Q: What surface does this nanobody cover on its target, an NlpC/P60 family protein from Dialister micraerophilus?

The target: MIEYEDLLDIPYKHNGRDKNGIDCYGLVVEVFKRYGIKVPEYQAPYHDYKKINDLYMEDTNNGIWEKTHYTETAPPLAVAMRLGSSVVNHIGVYIGDNKIIHCTENFNVSVFDNTSPQYKRLIVGYYKLRGVQ

The starting binder: QVQLVEYGGGSVQAGGYLRLSCVASGSDFSLNVMGWYRQAPGKERELVASINLDRYTYYADSVKGRFTISRDNAKNTVYLQMNSLKPEDTAVYYCAAVKVDDYSTKYWGQGTQVTVSS

This is the structural model for those sequences.
Amino acid sequence: MIEYEDLLDIPYKHNGRDKNGIDCYGLVVEVFKRYGIKVPEYQAPYHDYKKINDLYMEDTNNGIWEKTHYTETAPPLAVAMRLGSSVVNHIGVYIGDNKIIHCTENFNVSVFDNTSPQYKRLIVGYYKLRGVQ
Amino acid sequence: QVQLVEYGGGSVQAGGYLRLSCVASGSDFSLNVMGWYRQAPGKERELVASINLDRYTYYADSVKGRFTISRDNAKNTVYLQMNSLKPEDTAVYYCAAVKVDDYSTKYWGQGTQVTVSS
Repeated sequence: MIEYEDLLDIPYKHNGRDKNGIDCYGLVVEVFKRYGIKVPEYQAPYHDYKKINDLYMEDTNNGIWEKTHYTETAPPLAVAMRLGSSVVNHIGVYIGDNKIIHCTENFNVSVFDNTSPQYKRLIVGYYKLRGVQ
Repeated sequence: QVQLVEYGGGSVQAGGYLRLSCVASGSDFSLNVMGWYRQAPGKERELVASINLDRYTYYADSVKGRFTISRDNAKNTVYLQMNSLKPEDTAVYYCAAVKVDDYSTKYWGQGTQVTVSS
């Protein structure tokens, strides 16, 4: 499992991509990079539901992300989530050992247990980068 | 709808300790991510520590090894144990809560003053 404790110091910043600030997809980019994997770059307006929802609705991703399960594919896995929404509006990363890391405006970068009932019901699916994992 | 009340602030000499508590009401506490923020005069409010439903914790670098956050779900209470206090820890400390199923809404306490004299 990769080292992640230094990521917990990074504040939330919309479209942030570095140690001065990071958003939910910026965290995906950084975590995948630590696994040696380069992911597509997206720019997202504040709460870009279309880009996040497009990951969930595979026809706009043109097969770049492939739905899988954390019991079948080794980390890292992108994790699509609904946070107070009827559509996918958030993304985190499964990093193994039942841990998901994500970044929210309210509490910055944090980790949760993907098997905890309260968190599990927010998860819509797990995705790997097709042809790389 | 969530109400938060902080306790345990006060004045202490450098090197001393304080324990803050925050009692929550008005929601299922077990569904709250809890945090402590602080705001010193002339500075922006900063996140000091947080604890989620699974008791995973975060600490700002400035307090790591000195502060410990914990929660007692039976008492609807989150604690901040502050050891080895320094004058730069002087601030108003605020309890905050976010419900895990409504991550867009943050609830705040009224704050409690912590003053550390040299």

A: It covers a helical patch at target Gln118 and Tyr119, strand residues including Phe107, Val111 and Phe112, and loops around Asp9, Leu83 and Asn106. All structures and binding effects here are computed, not measured.

Q: The starting design is our reference. Binder Asn52 hydrogen-bonds to the backbone of target Val111, and Val100 rests against target Tyr119. What does Asn52Leu/Val100Leu do?

A: It underperforms in silico, with no reliable pose. Leucine's side chain cannot make that hydrogen bond, though either change could be responsible.

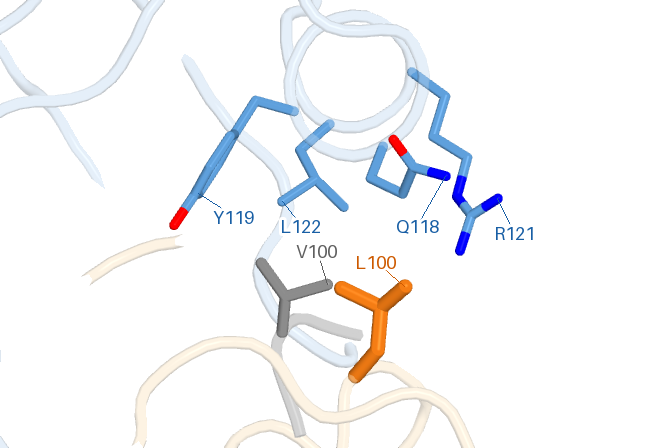
Val100Leu is overlaid on the earlier pose near target Gln118, Tyr119 and Leu122, with the old side chain gray, the new one orange and the target blue. Here and below, any dashes link polar atoms that lie close in one sampled model; some don't hold up in repeat predictions, and the text doesn't count them.

Q: Binder Tyr56 touches target Lys99, Val111 and Phe112. What about Tyr56Ile/Val100Pro, which also replaces the valine beside target Tyr119?

A: Predicted binding is weaker, and the binder's placement is uncertain. Proline may distort the CDR3 loop, but its effect is not isolated.

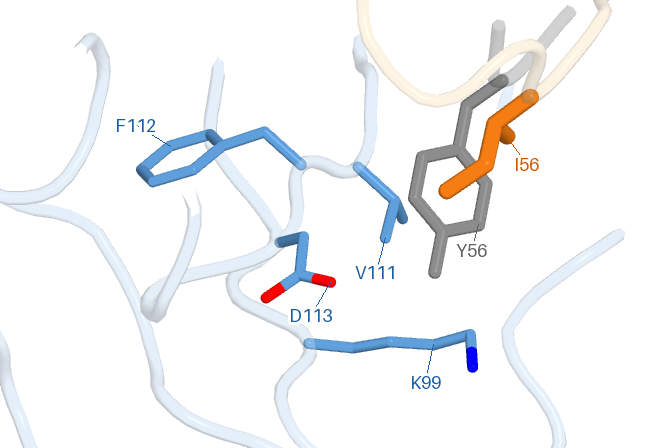
Tyr56Ile is shown with target Lys99, Val111, Phe112 and Asp113.

Q: And Asn32Leu/Val33Ile, in CDR1? Asn32 has no steady partner, while Val33 meets target Phe107.

A: This outperforms the reference in silico and replaces it. Ile33 still meets Phe107, perhaps fitting the ring better with its extra carbon. Leu32 makes no lasting contact but could contribute indirectly.

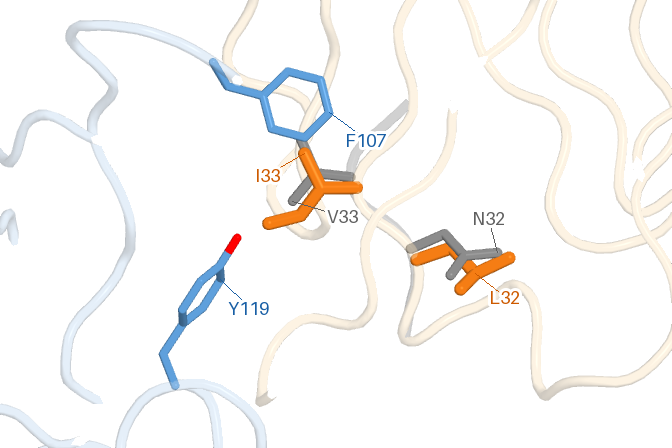
Asn32Leu/Val33Ile appears with target Phe107 and Tyr119.

Q: Binder Leu53 lies against target Gln118 and Tyr119. Binder Tyr103 touches target Leu83 and Thr104, and its backbone bonds to Asn106. How does Leu53Trp/Tyr103Phe fare?

A: Predicted binding is much weaker, without a dependable pose. Tryptophan may crowd the helix, or the lost hydroxyl may matter.

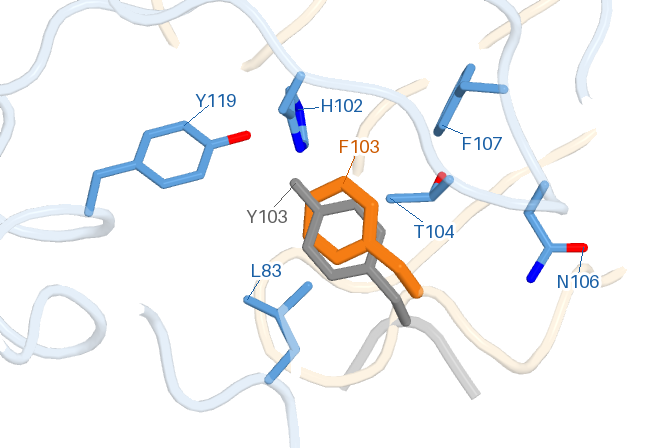
Tyr103Phe is shown among target Leu83, His102, Thr104 and Asn106.

Q: Tyr56Met/Ser104Glu replaces the ring on target Val111 and Phe112, plus a CDR3 serine that grazes target Tyr49. What happens?

A: The design is far less likely to bind, by the model. No trustworthy structure shows whether the flexible methionine or the added charge is at fault.

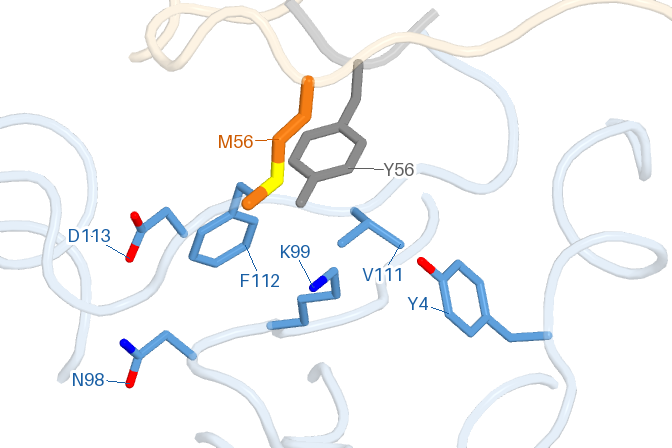
Tyr56Met appears near target Lys99, Val111, Phe112 and Asp113.

Q: What about Tyr103Leu alone, removing the ring beside target Leu83 and Thr104?

A: It is predicted to weaken binding, and the pose is unresolved. Leucine could still make the backbone bond, so lost side-chain packing is a plausible cause.

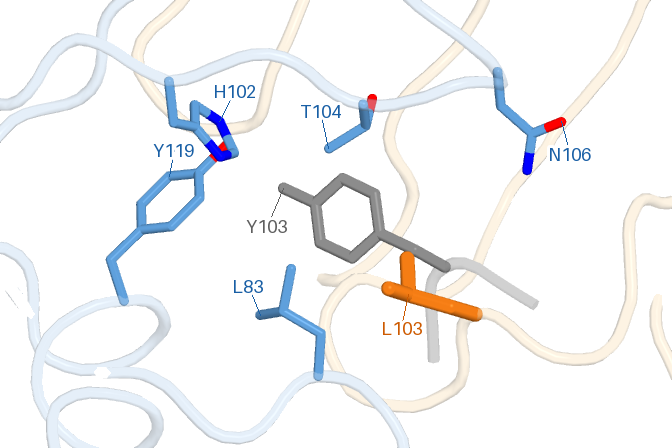
Tyr103Leu is drawn with target Leu83, His102, Thr104 and Asn106.

Q: Asn52Tyr/Leu53Ile alters the CDR2 residues that bond to target Val111 and touch Gln118 and Tyr119. How does it compare?

A: It underperforms badly in silico and yields no convincing pose. Tyrosine may be too large for the asparagine's place, though this step cannot separate the changes.

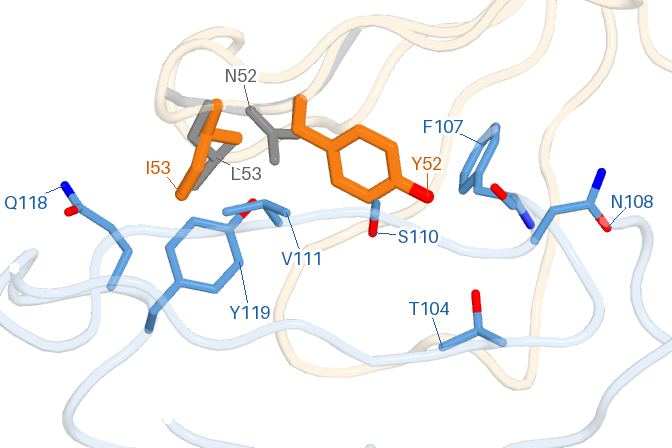
Asn52Tyr/Leu53Ile is overlaid on the earlier pose beside target Val111, Gln118 and Tyr119.

Q: And Leu53Phe/Tyr56His, where leucine meets the target helix and tyrosine covers target Val111 and Phe112?

A: Predicted binding is far weaker, and the new contacts are uncertain. A ring at 53 may fit poorly, or histidine may be too polar for the strand surface.

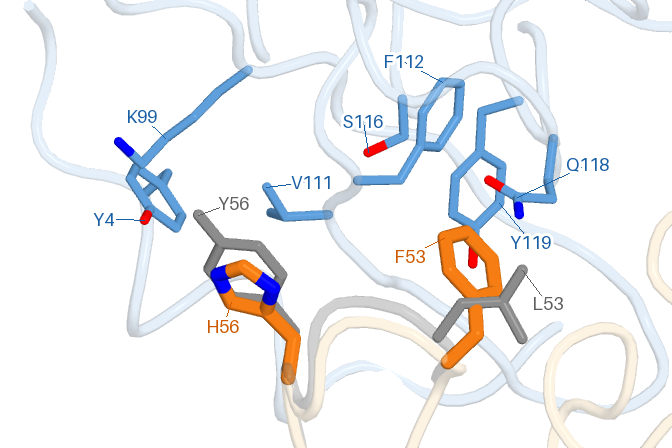
Leu53Phe/Tyr56His is overlaid on the earlier pose near target Val111, Phe112, Gln118 and Tyr119.

Q: Binder Ile33 leans on target Phe107. What does Ile33Pro do?

A: It is predicted to weaken binding sharply, leaving no reliable pose. Proline has less reach and no backbone amide hydrogen, so both packing and local structure may suffer.

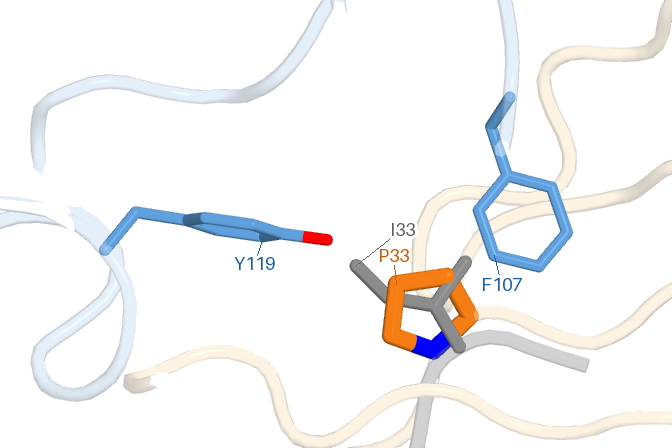
Ile33Pro is shown beside target Phe107 and Tyr119.

Q: What about Asn52Ser, at the hydrogen bond to target Val111?

A: Binding becomes much less likely, by the model, with no settled placement. Serine is polar but may be too short to reach. All three replacements here fit a preference for asparagine's size and bonding geometry.

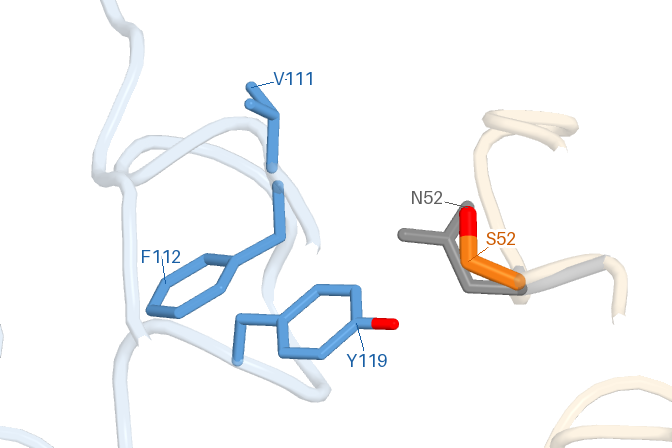
Asn52Ser is overlaid on the earlier pose near target Val111, Phe112 and Tyr119.

Q: Binder Lys99 has no steady contact, and Val100 touches target Tyr119. How does Lys99Arg/Val100Phe fare?

A: Predicted binding is stronger, making this the reference. Phe100 spans target Gln118, Tyr119 and Leu122, while Arg99 finds no regular partner. Wider coverage of the helix is a likely reason, though neither change is isolated.

Elsewhere, binder Tyr56 and Asp102 gain contact with target Asp113 and Gly84 respectively, and Tyr58 hydrogen-bonds to target Asp9. Binder Tyr37, Leu47 and Lys64 lose their respective links to target Asn106, Phe107 and Asp9.

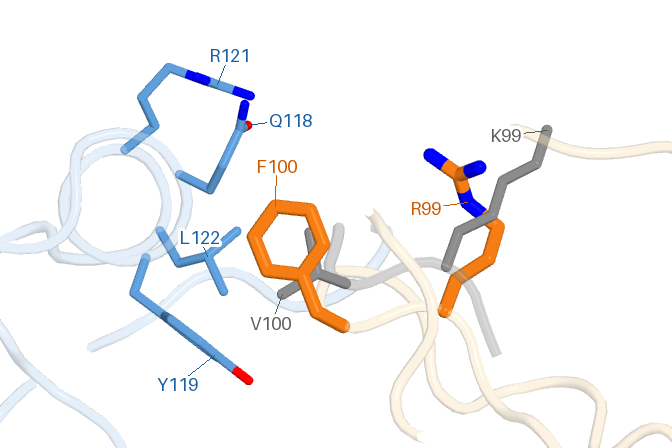
Lys99Arg/Val100Phe appears with target Gln118, Tyr119, Arg121 and Leu122.

Q: What does Leu53Ile do alone, against target Gln118 and Tyr119?

A: It outperforms in silico and is carried forward. Its partners are unchanged, so contacts do not explain the gain; isoleucine's branching may fit better. This points to Asn52Tyr as the problem in the earlier pair, although the background differs.

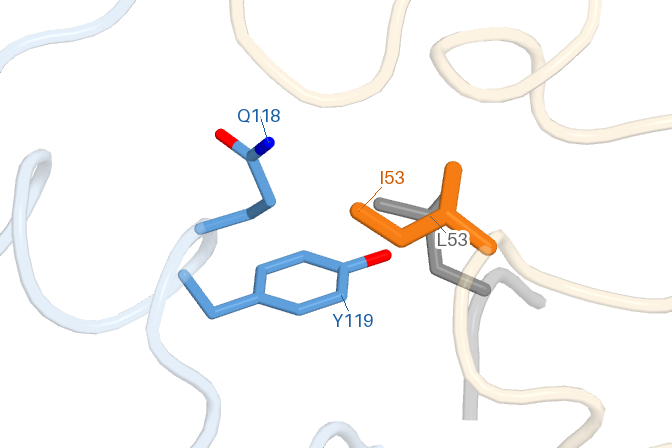
Leu53Ile is drawn beside target Gln118 and Tyr119.

Q: Binder Ile53 and Phe100 now share that helix. What about Ile53Tyr/Phe100Tyr?

A: Predicted binding is much weaker, with no credible pose. Every design with a ring at 53 has fared poorly, suggesting limited room, but each carries a second change, here a hydroxyl that may be costly to bury.

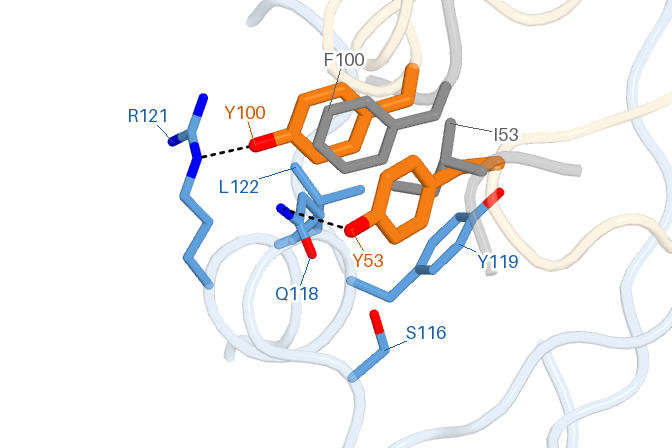
Ile53Tyr/Phe100Tyr is shown with target Ser116, Gln118, Tyr119 and Leu122.

Q: Binder Tyr56 covers target Val111, Phe112 and Asp113, while Tyr58 touches target Leu8 and bonds to Asp9. How does Tyr56Gly/Tyr58Trp compare?

A: It underperforms heavily in silico, and its placement is unclear. Glycine removes side-chain packing and may loosen the loop, while tryptophan may be too bulky.

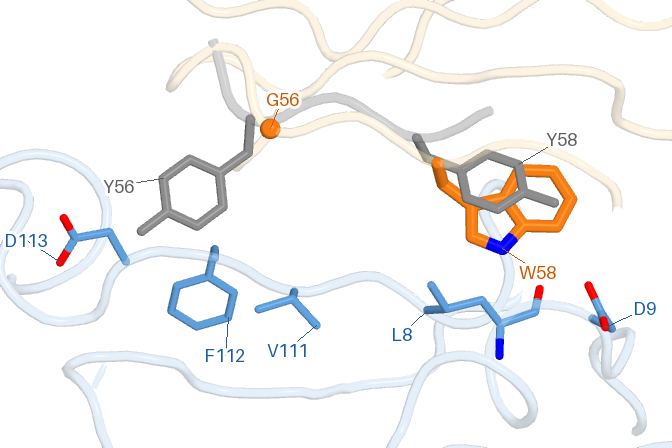
Tyr56Gly/Tyr58Trp appears with target Leu8, Asp9, Val111, Phe112 and Asp113.

Q: Binder Leu31 only brushes target Gln118. Binder Lys106 lies along target Asn106 and bonds to its backbone. What does Leu31Phe/Lys106Asp do?

A: It is predicted to weaken binding greatly. Phe31 contacts Gln118, and Asp106 still touches and bonds to Asn106. Binder Tyr37 gains a bond to target Asn106 as Ser104 loses one, Val98 gains contact with target Phe107 as Tyr103 loses it, and Asp54 leaves target Tyr119. These trades do not clearly explain the drop, though the charge reversal may unsettle CDR3.

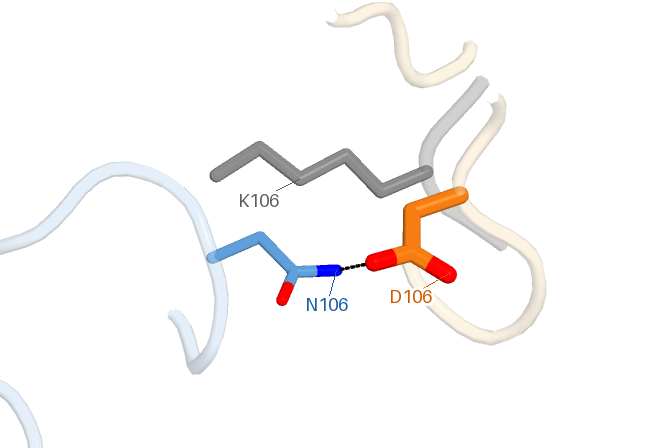
Lys106Asp is shown beside target Asn106.

Q: And Tyr56Ile/Tyr58Phe, replacing the tyrosines on target Val111 through Asp113 and on Leu8 and Asp9?

A: It is predicted to strengthen binding and becomes the reference. Ile56 keeps target Phe112 and Asp113, and Phe58 rests on Leu8 and Asp9 without the hydrogen bond. Binder Leu47 gains contact with target Asp9, and Val98 with Phe107. Nonpolar packing may suffice here, though neither change earns sole credit. Tyr56Ile's earlier setback may reflect its proline partner or the different background.

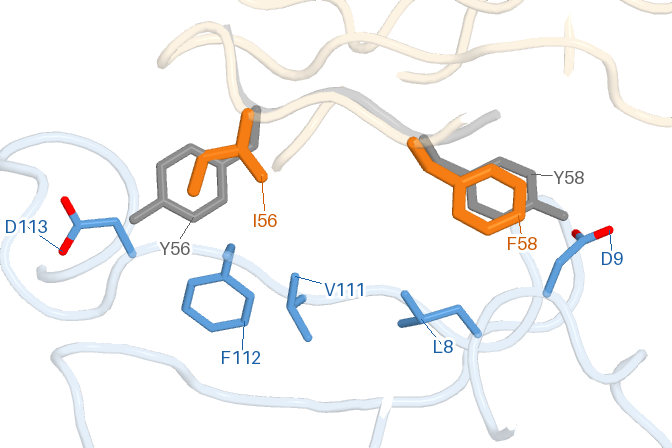
Tyr56Ile/Tyr58Phe is drawn with target Leu8, Asp9, Phe112 and Asp113.

Q: Ile53Leu/Phe100Val restores two starting residues where the binder covers target Gln118, Tyr119 and Leu122. What follows?

A: The design is far less likely to bind, by the model, and lacks a dependable pose. That supports the inference that fit against this helix matters.

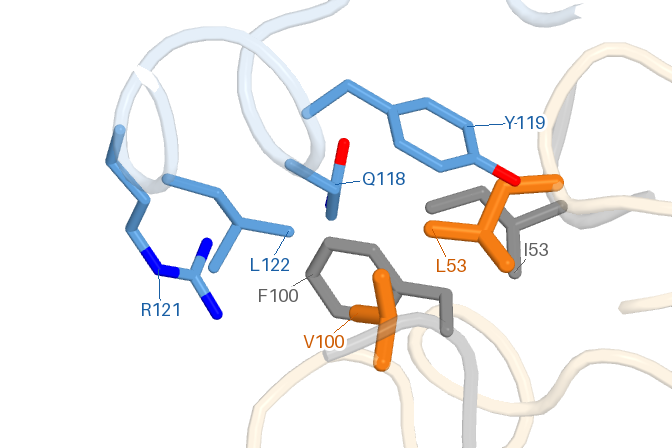
Ile53Leu/Phe100Val appears with target Gln118, Tyr119, Arg121 and Leu122.

Q: Which design comes out best overall?

A: The one carrying Asn32Leu/Val33Ile/Leu53Ile/Tyr56Ile/Tyr58Phe/Lys99Arg/Val100Phe. Its predicted binding is far stronger than the starting design's, and its interface is modelled with confidence.

Its sequence: QVQLVEYGGGSVQAGGYLRLSCVASGSDFSLLIMGWYRQAPGKERELVASINIDRITFYADSVKGRFTISRDNAKNTVYLQMNSLKPEDTAVYYCAAVRFDDYSTKYWGQGTQVTVSS

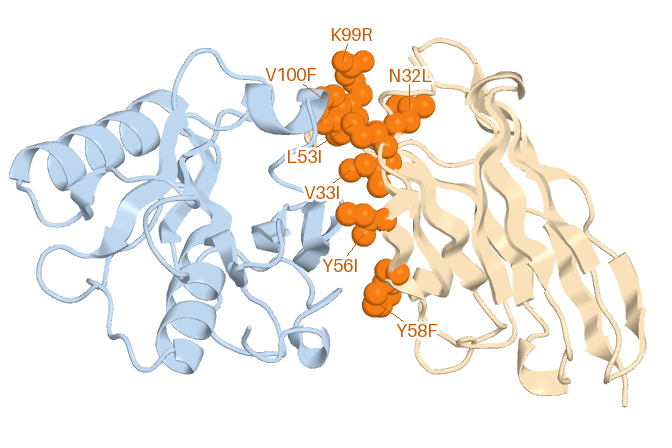
The whole complex shows the target in pale blue and the binder in pale orange, with side chains that differ from the start as orange spheres.

Q: What does this target want from a binder?

A: The predictions favor well-fitted nonpolar side chains: Ile53 and Phe100 on the target helix around Tyr119, Ile33 on target Phe107, Ile56 on target Phe112 and Asp113, and Phe58 on target Leu8 and Asp9. They also favor keeping binder Tyr103 against target Leu83 and Thr104, probably Lys106 at target Asn106, and Asn52, although its starting hydrogen bond is not evident in the final interface.

They disfavor proline at binder position 33, serine at 52 and leucine at 103. On the less direct evidence of paired changes, they also disfavor rings at 53, glycine at 56, proline at 100 and a negative charge at 106.